The starting design is a 70-residue minibinder modelled against an adhesin from Pseudomonas. Every structure and binding outcome described here is computed rather than measured.

Target sequence: MMKIRSLFAATLLASSTAAFAAPVPFDLNVKAIVPSATGLAVWDNTGWSTSDLNMAYDHNVKDFKTVGGPLNIKGGTTAVKSYLVFEPKLLDASEVIDMEVKVGGVALKVGPAAAVDVATAAEATGGAIKEVQISAIEPATGYKEGSYAGAVHMMFESAPAAP

Starting design: MLYVFLFIYIGDDGGTAAYSAFTIEADDPEEALRQAERKYRRLPFPSPRARRRGERELRRFEEYLRELRR

Here is the predicted structure of the unmutated complex.
Amino acid sequence: MMKIRSLFAATLLASSTAAFAAPVPFDLNVKAIVPSATGLAVWDNTGWSTSDLNMAYDHNVKDFKTVGGPLNIKGGTTAVKSYLVFEPKLLDASEVIDMEVKVGGVALKVGPAAAVDVATAAEATGGAIKEVQISAIEPATGYKEGSYAGAVHMMFESAPAAP
Amino acid sequence: MLYVFLFIYIGDDGGTAAYSAFTIEADDPEEALRQAERKYRRLPFPSPRARRRGERELRRFEEYLRELRR
């Protein structure tokens, strides 16, 4: 009598090997971010940077739409500076489209010597939200048909505390 | 100095882009870049086309790191 439950269990195991309708994959992407409590932190609360970041071509204006989103900046002891590690480019075969990157409306430059202020010390202490804008720069020869991809490599730094 | 490296991958229109953004926190920018290289090399691109494009970008990153050591 109590072993009817074992029949129930055995039936479930047997049916688990049976052919059943092909499952439709359903992938859940769960992301959670805990910002650093001990130093400079830069993070995306909305998920724009980890989504399918697609710079769509607008046929009406014949240009790519700007992409990006809000970026949280907190910590450090001084104003936060930022620079591009190297030139951001979109590539397809031999074709190149350069990009411009702005943080809080300030265009970033390449290299640590050209770092620019993107948040004041006060903003960084309290926590700041700065909009990242990534845009294509049209080549002199115009855009060529293609399927382009690339990356943006940003460095953020807080200057050392004064002795 | 306190440093945060932020990497953002911009995928193409024709496929599912990889999850491709990450941050690295470090006290030294060269260490941040070394950690970023290791993480970038292991990104799980969702398609062979996305992987080929990510590998091109990784080669650019590796060349940059080589030139830093000159």

The binder's first strand runs alongside the target strand from Gly150 to Ser158, joined to it by backbone hydrogen bonds. Binder residues Val4, Leu6, Ile8 and Ile10 face a largely hydrophobic surface, while the binder's two helices rest near target residues Val85 and Phe86.

The first round changes binder Ile8 to Val, where isoleucine touches the target's Trp48, Ser49 and Met154. Is the variant predicted to be a stronger binder or a weaker one?

A much weaker one. Valine keeps the backbone hydrogen bond to target Val152 and still meets Trp48, but no longer reaches Ser49 or Met154. Being one carbon smaller, it probably leaves the site underfilled.

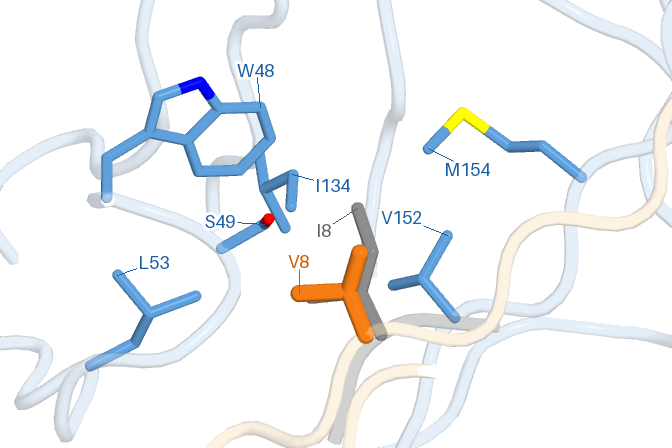
Ile8 to Val is shown near target Trp48, Ser49 and Met154, with the old side chain gray, the new one orange and target residues blue. Here and below, any dashes link polar atoms that lie close in one sampled model; the text counts only contacts that most of the models share.

Binder Val4 rests against the target's Leu40, Ala41 and Val42. How does Val4 to Leu change affinity?

Predicted affinity falls sharply. The variant has no reliable placement on the target, so its contacts are unknown, but leucine may be too long for the space valine occupies.

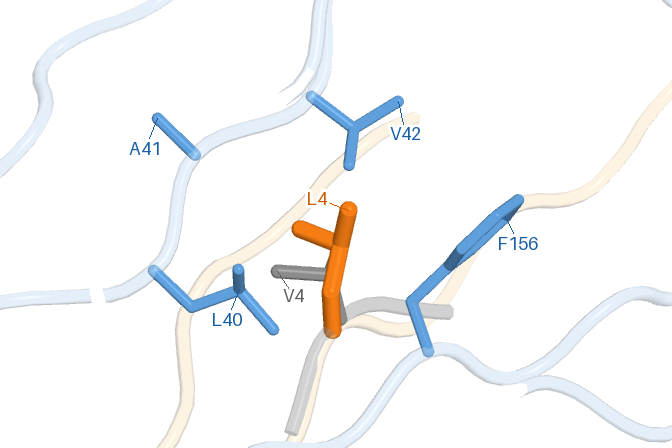
Val4 to Leu is shown with target Leu40, Ala41, Val42 and Phe156.

Leu33, in the binder's first helix, touches target Val85 and Met155. If Leu33 to Ile were the only difference, would binding remain the same?

No, it is predicted to decrease greatly. The binder shifts, and isoleucine only grazes target Tyr83 and Met155. Branching closer to the backbone probably spoils the way the helix sits.

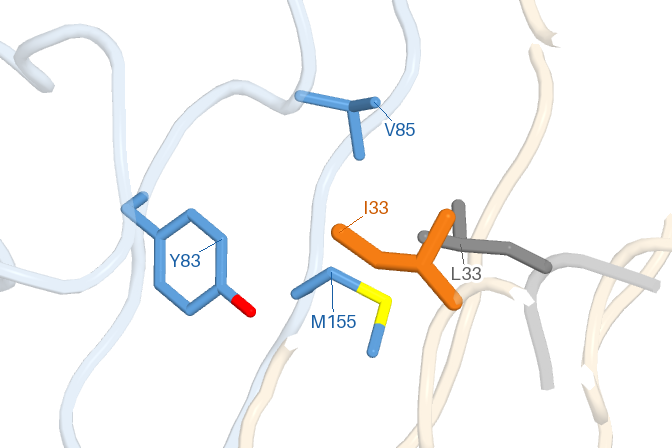
Leu33 to Ile is shown with target Tyr83, Val85 and Met155.

This round combines Phe5 to Gln, Asp13 to Leu, Ala21 to Thr and Arg56 to Leu. On the target, the phenylalanine touches Val85, His153 and Met155, the aspartate hydrogen-bonds to Asn54, the arginine meets Leu91, and the alanine has no lasting partner. Should the combination be avoided?

Yes, predicted binding drops steeply, and no dependable complex emerges. Losing the aromatic ring may matter, but the blame cannot be assigned to one replacement.

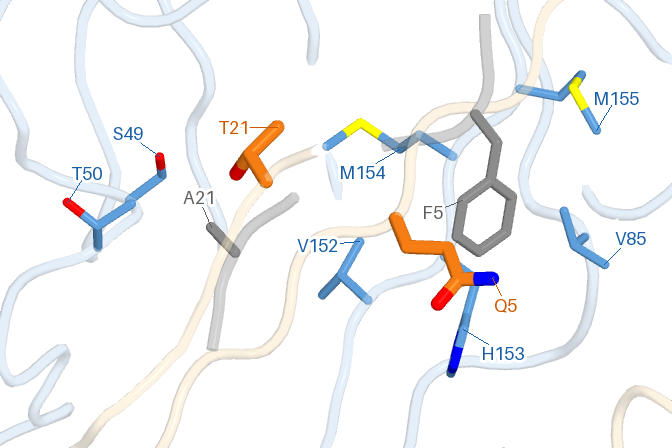
Phe5 to Gln and Ala21 to Thr are laid onto the earlier pose, near target Ser49, Thr50, Val85, His153 and Met155.

Binder Ile8 still lies against target Trp48, Ser49 and Met154. Does Ile8 to Leu raise binding?

It doesn't; predicted binding is far lower, and the binder's position becomes uncertain. Since leucine matches isoleucine in size and is similarly hydrophobic, the site appears to select for shape too.

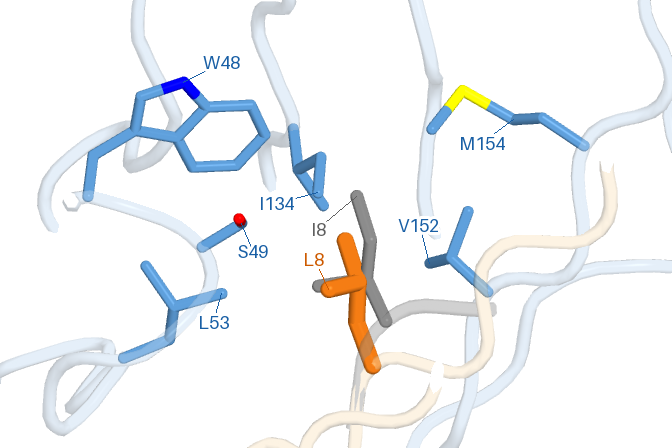
Ile8 to Leu is shown with target Trp48, Ser49 and Met154.

Next come Phe5 to Tyr, Ile10 to Leu, Glu25 to Leu and Tyr64 to Leu. Binder Phe5 touches target Val85, His153 and Met155, and binder Ile10 sits among target Leu53, Leu90, Met99 and Ile134. The binder's Glu25 has no regular contact, while its Tyr64 leans on target Val85 and Phe86, hydrogen-bonding to the former's backbone. Is it true that binding would be unaffected?

No, it is expected to drop a long way. No trustworthy pose results, and the four effects cannot be separated.

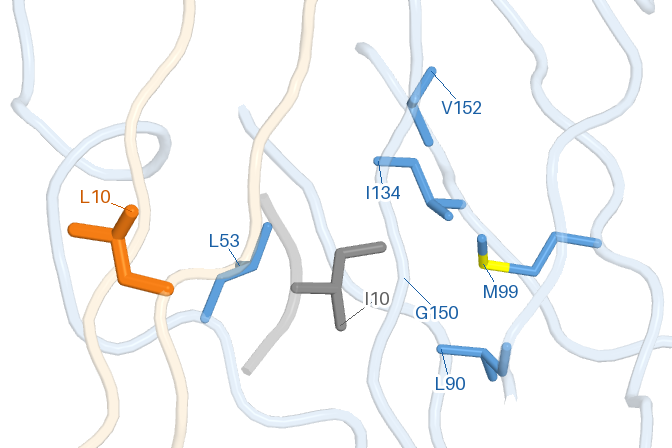
Ile10 to Leu is laid onto the earlier pose, among target Leu53, Leu90, Met99 and Ile134.

Another round makes Phe5 to Met, Leu6 to Met, Phe7 to Pro and Arg60 to Tyr. The three strand residues together cover target Leu71, Val85 and His153 through Phe156, while the arginine touches target Phe86 and hydrogen-bonds to the Glu87 backbone. Is this variant stronger or weaker than the best design so far?

Far weaker, by prediction. Binder Met5 misses target Val85, binder Met6 misses target Phe156, and binder positions 60 and 64 lose their hydrogen bonds. Proline, lacking a backbone NH, may also disturb the binder's sheet, though its share is not isolated.

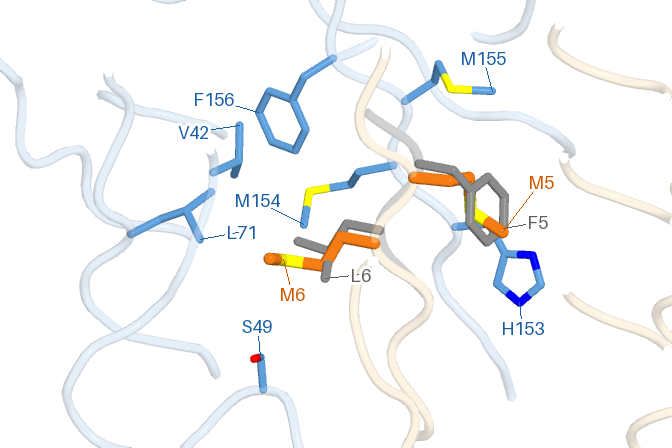
Leu6 to Met and Phe5 to Met are shown with target Leu71, His153, Met154, Met155 and Phe156.

Binder Leu33 touches target Val85 and Met155, binder Phe61 and Tyr64 together cover target Val85 and Phe86, and binder Ala21 has no consistent contact. How do Ala21 to Lys, Leu33 to Ile, Phe61 to Val and Tyr64 to Leu jointly change affinity?

They lower predicted affinity greatly, leaving the pose unresolved. Leu33 to Ile is already costly alone, and removing two aromatic rings may add to the loss.

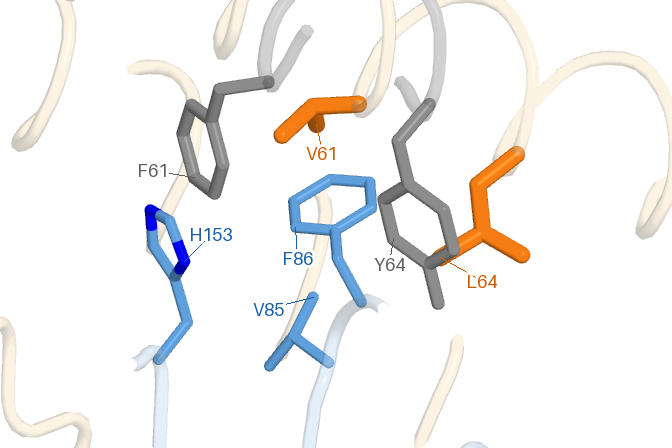
Tyr64 to Leu and Phe61 to Val are shown with target Val85, Phe86 and His153.

Glu25, on the binder's second strand, makes no sustained contact with the target. With Glu25 to Tyr as the only difference, would binding stay the same?

No, computed binding decreases sharply, and the binder cannot be placed with confidence. The contacts do not explain this result.

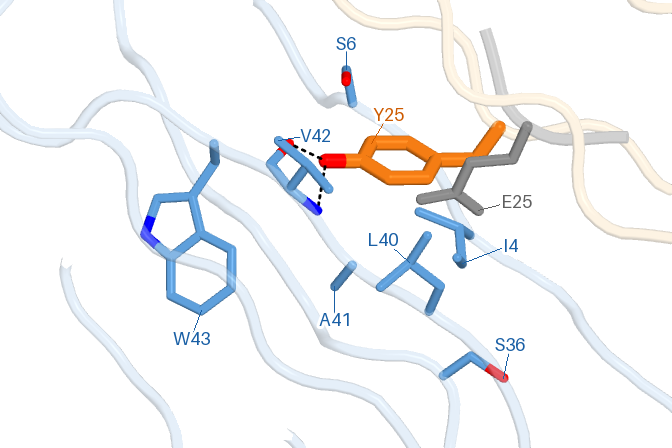
Glu25 to Tyr is shown with target Leu40, Ala41, Val42 and Trp43.

Binder Ile8 offers a nonpolar surface to target Trp48, Ser49 and Met154. Should Ile8 to Gln be avoided?

Yes, predicted binding falls heavily. Glutamine retains the backbone bond to target Val152 and touches Ser49 and Leu53, but loses Trp48 and Met154. A polar amide probably suits this hydrophobic site poorly.

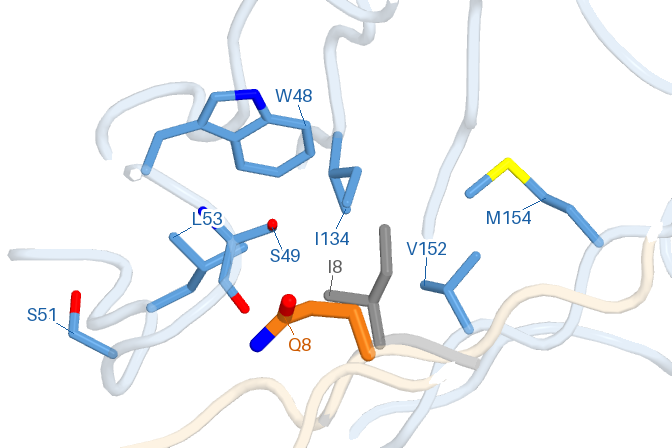
Ile8 to Gln is shown with target Trp48, Ser49, Leu53 and Met154.

This round joins Leu2 to Phe, Ala21 to Gly, Arg53 to Tyr and Arg56 to Ser. The leucine touches target Gly39 and Leu40, the arginines meet target Ala149 and Leu91 respectively, and the alanine has no stable partner. Does the set raise binding?

It doesn't; modelled binding is much lower. Binder Tyr53 gains hydrogen bonds to the target backbone at Lys89 and Ala151, but binder Ser56 loses contact, binder Phe2 trades target Leu40 for Pro160, and binder Tyr64 loses its hydrogen bond. The losses apparently outweigh the gains, with no single cause identifiable.

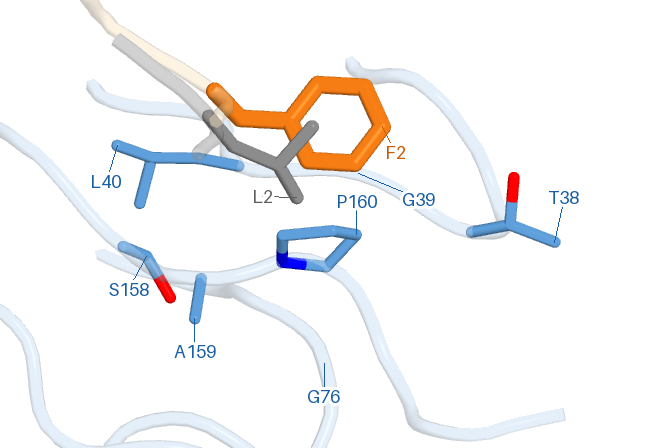
Leu2 to Phe is shown with target Gly39, Leu40, Ser158 and Pro160.

Arg60, in the binder's second helix, lies on target Phe86 and hydrogen-bonds to the backbone of target Glu87. Is it true that Arg60 to Glu leaves binding unaffected?

No, predicted binding drops severely, with no reliable pose. One possibility is that the new negative charge is repelled by target Glu87.

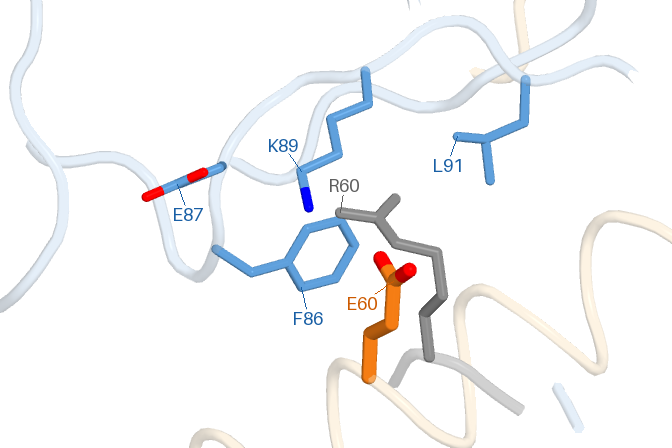
Arg60 to Glu is shown with target Phe86, Glu87, Lys89 and Leu91.

Pro29, early in the binder's first helix, just brushes target Tyr83. Does Pro29 to Ser give a stronger binder or a weaker one?

A stronger one in the prediction, and it replaces the starting design as the best design so far. The binder's Ser29 and Leu33 both reach target Pro112, and its Tyr40 hydrogen-bonds to target His153, although its Tyr64 loses the bond to target Val85. Removing the rigid proline may let the helix settle more closely.

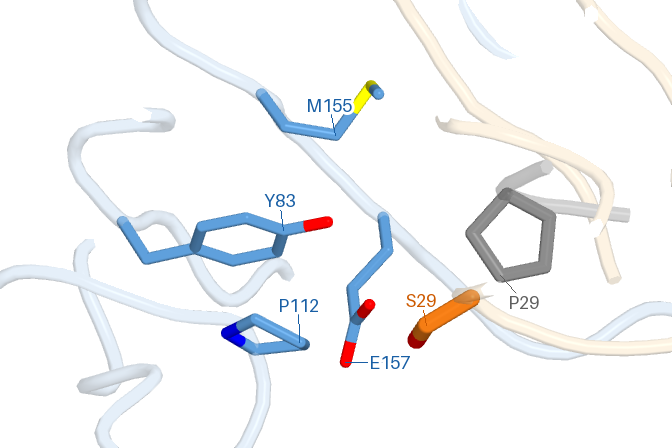
Pro29 to Ser is shown with target Tyr83, Pro112, Met155 and Glu157.

With Ser29 retained, the binder receives Leu2 to Ser, Phe5 to Tyr, Arg60 to Leu and Arg66 to Glu. The old leucine touches target Gly39, Leu40 and Pro160, and the phenylalanine target Val85, His153 and Met155. Binder Arg60 contacts target Phe86, Glu87 and the similarly charged Lys89, while binder Arg66 has no lasting contact. How does affinity change?

Predicted affinity rises, and all four replacements are carried forward. Binder Tyr5 preserves the ring's contacts and hydrogen-bonds to target His153, as binder Glu57 now does in place of Tyr40. Binder Leu60 stays on target Phe86, and binder Ser2 keeps only the backbone bond to target Ser158. The new hydrogen bonds and relief of charge repulsion are plausible contributors, though neither is tested alone.

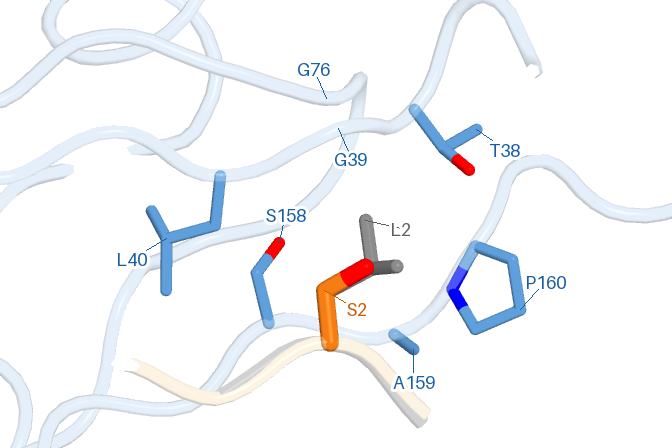
Leu2 to Ser is shown with target Gly39, Leu40, Ser158 and Pro160.

Binder Leu33 now sits against target Val85 and Pro112. If Leu33 to Asn were the only change, would binding hold steady?

No, it is expected to decrease greatly, and the variant finds no convincing position. Together with the isoleucine result, this suggests that the site needs both leucine's shape and its nonpolar character.

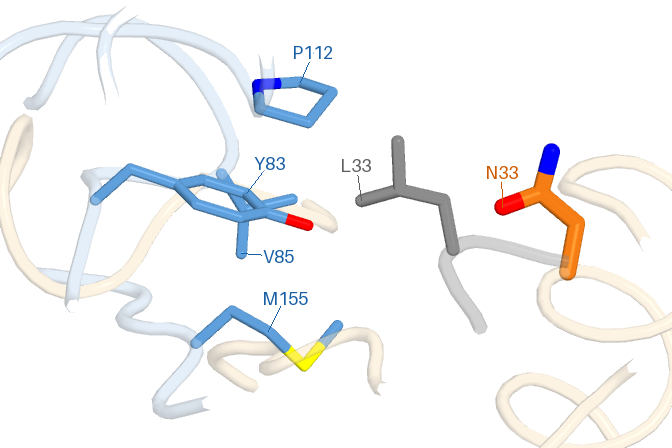
Leu33 to Asn is laid onto the earlier pose, near target Tyr83, Val85, Pro112 and Met155.

Ala17, in a binder loop, makes only glancing contact with target Thr50. Should Ala17 to Val be avoided?

No, it boosts predicted binding and is kept. Valine rests against target Thr50 and forms a backbone hydrogen bond with it, while binder Ser20 gains a bond to the backbone of target Ser49. Valine's preference for extended conformations may help align this loop with the target.

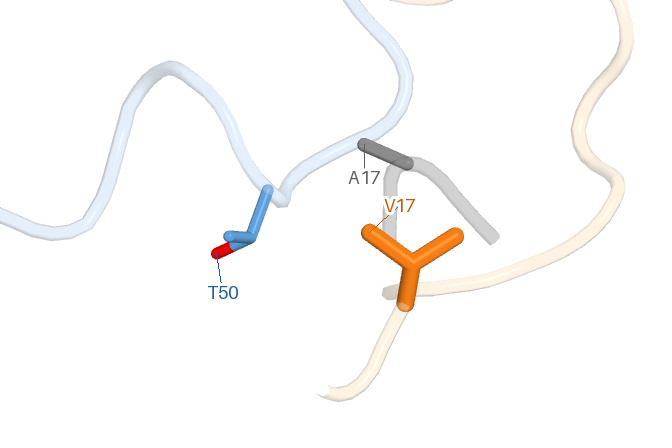
Ala17 to Val is shown beside target Thr50, with the old binder laid onto the new pose.

In the best design so far, binder Arg53 forms a salt bridge with target Asp52. Does Arg53 to Glu raise binding?

It doesn't; predicted binding is lower, so arginine stays. Glutamate only skims target Ala149, and the binder's Tyr9 and Asp13 lose hydrogen bonds to target Leu53 and Asp52. Reversing the charge removes the salt bridge and probably unsettles the neighboring acidic loop.

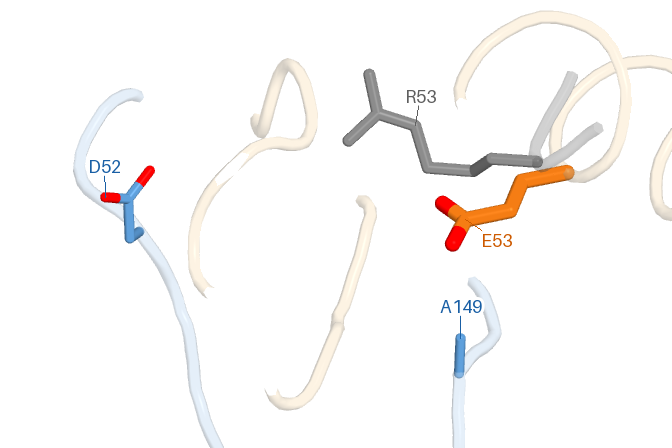
Arg53 to Glu is shown with target Asp52 and Ala149.

The best design overall carries Leu2 to Ser, Phe5 to Tyr, Ala17 to Val, Pro29 to Ser, Arg60 to Leu and Arg66 to Glu. It is predicted to bind far better than the start, with a confidently modelled interface.

Final design: MSYVYLFIYIGDDGGTVAYSAFTIEADDSEEALRQAERKYRRLPFPSPRARRRGERELRLFEEYLEELRR

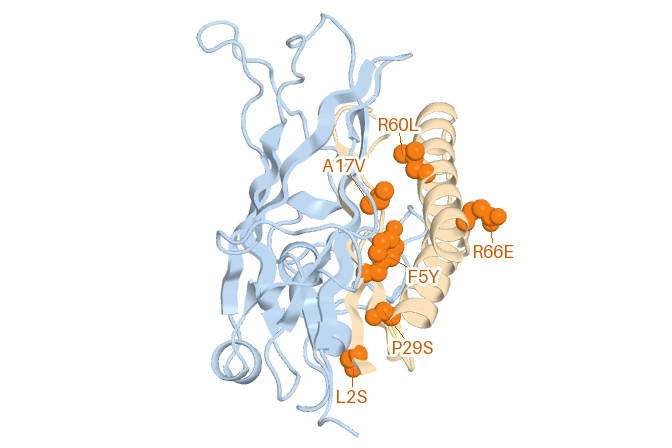
The final complex is shown with the target pale blue, the binder pale orange and the side chains that differ from the start as orange spheres.

What, then, does this target want from a binder?

The predictions favor a strand that pairs with the target backbone from Gly150 to Ser158 and presents closely fitted hydrophobic side chains at binder positions 4, 6, 8 and 10. Single replacements support valine at 4 and isoleucine at 8, along with leucine at 33 in the first helix. Binder Leu6 and Ile10, and the rings of Phe61 and Tyr64 over target Val85 and Phe86, also carry the interface, though they are changed only in groups.

Around that core, the predictions favor a binder with serine at 29 beside target Pro112, valine at 17 against target Thr50, and arginine at 53 opposite target Asp52. A hydrogen-bonding aromatic at binder position 5 and an uncharged leucine at 60 are favored as part of a set. The predictions argue against glutamate at binder positions 53 or 60, polar amides at 8 or 33 and, for reasons unknown, tyrosine at 25. They also warn against seemingly mild swaps among valine, leucine and isoleucine at 4, 8 and 33, where every one tried carries a large predicted cost.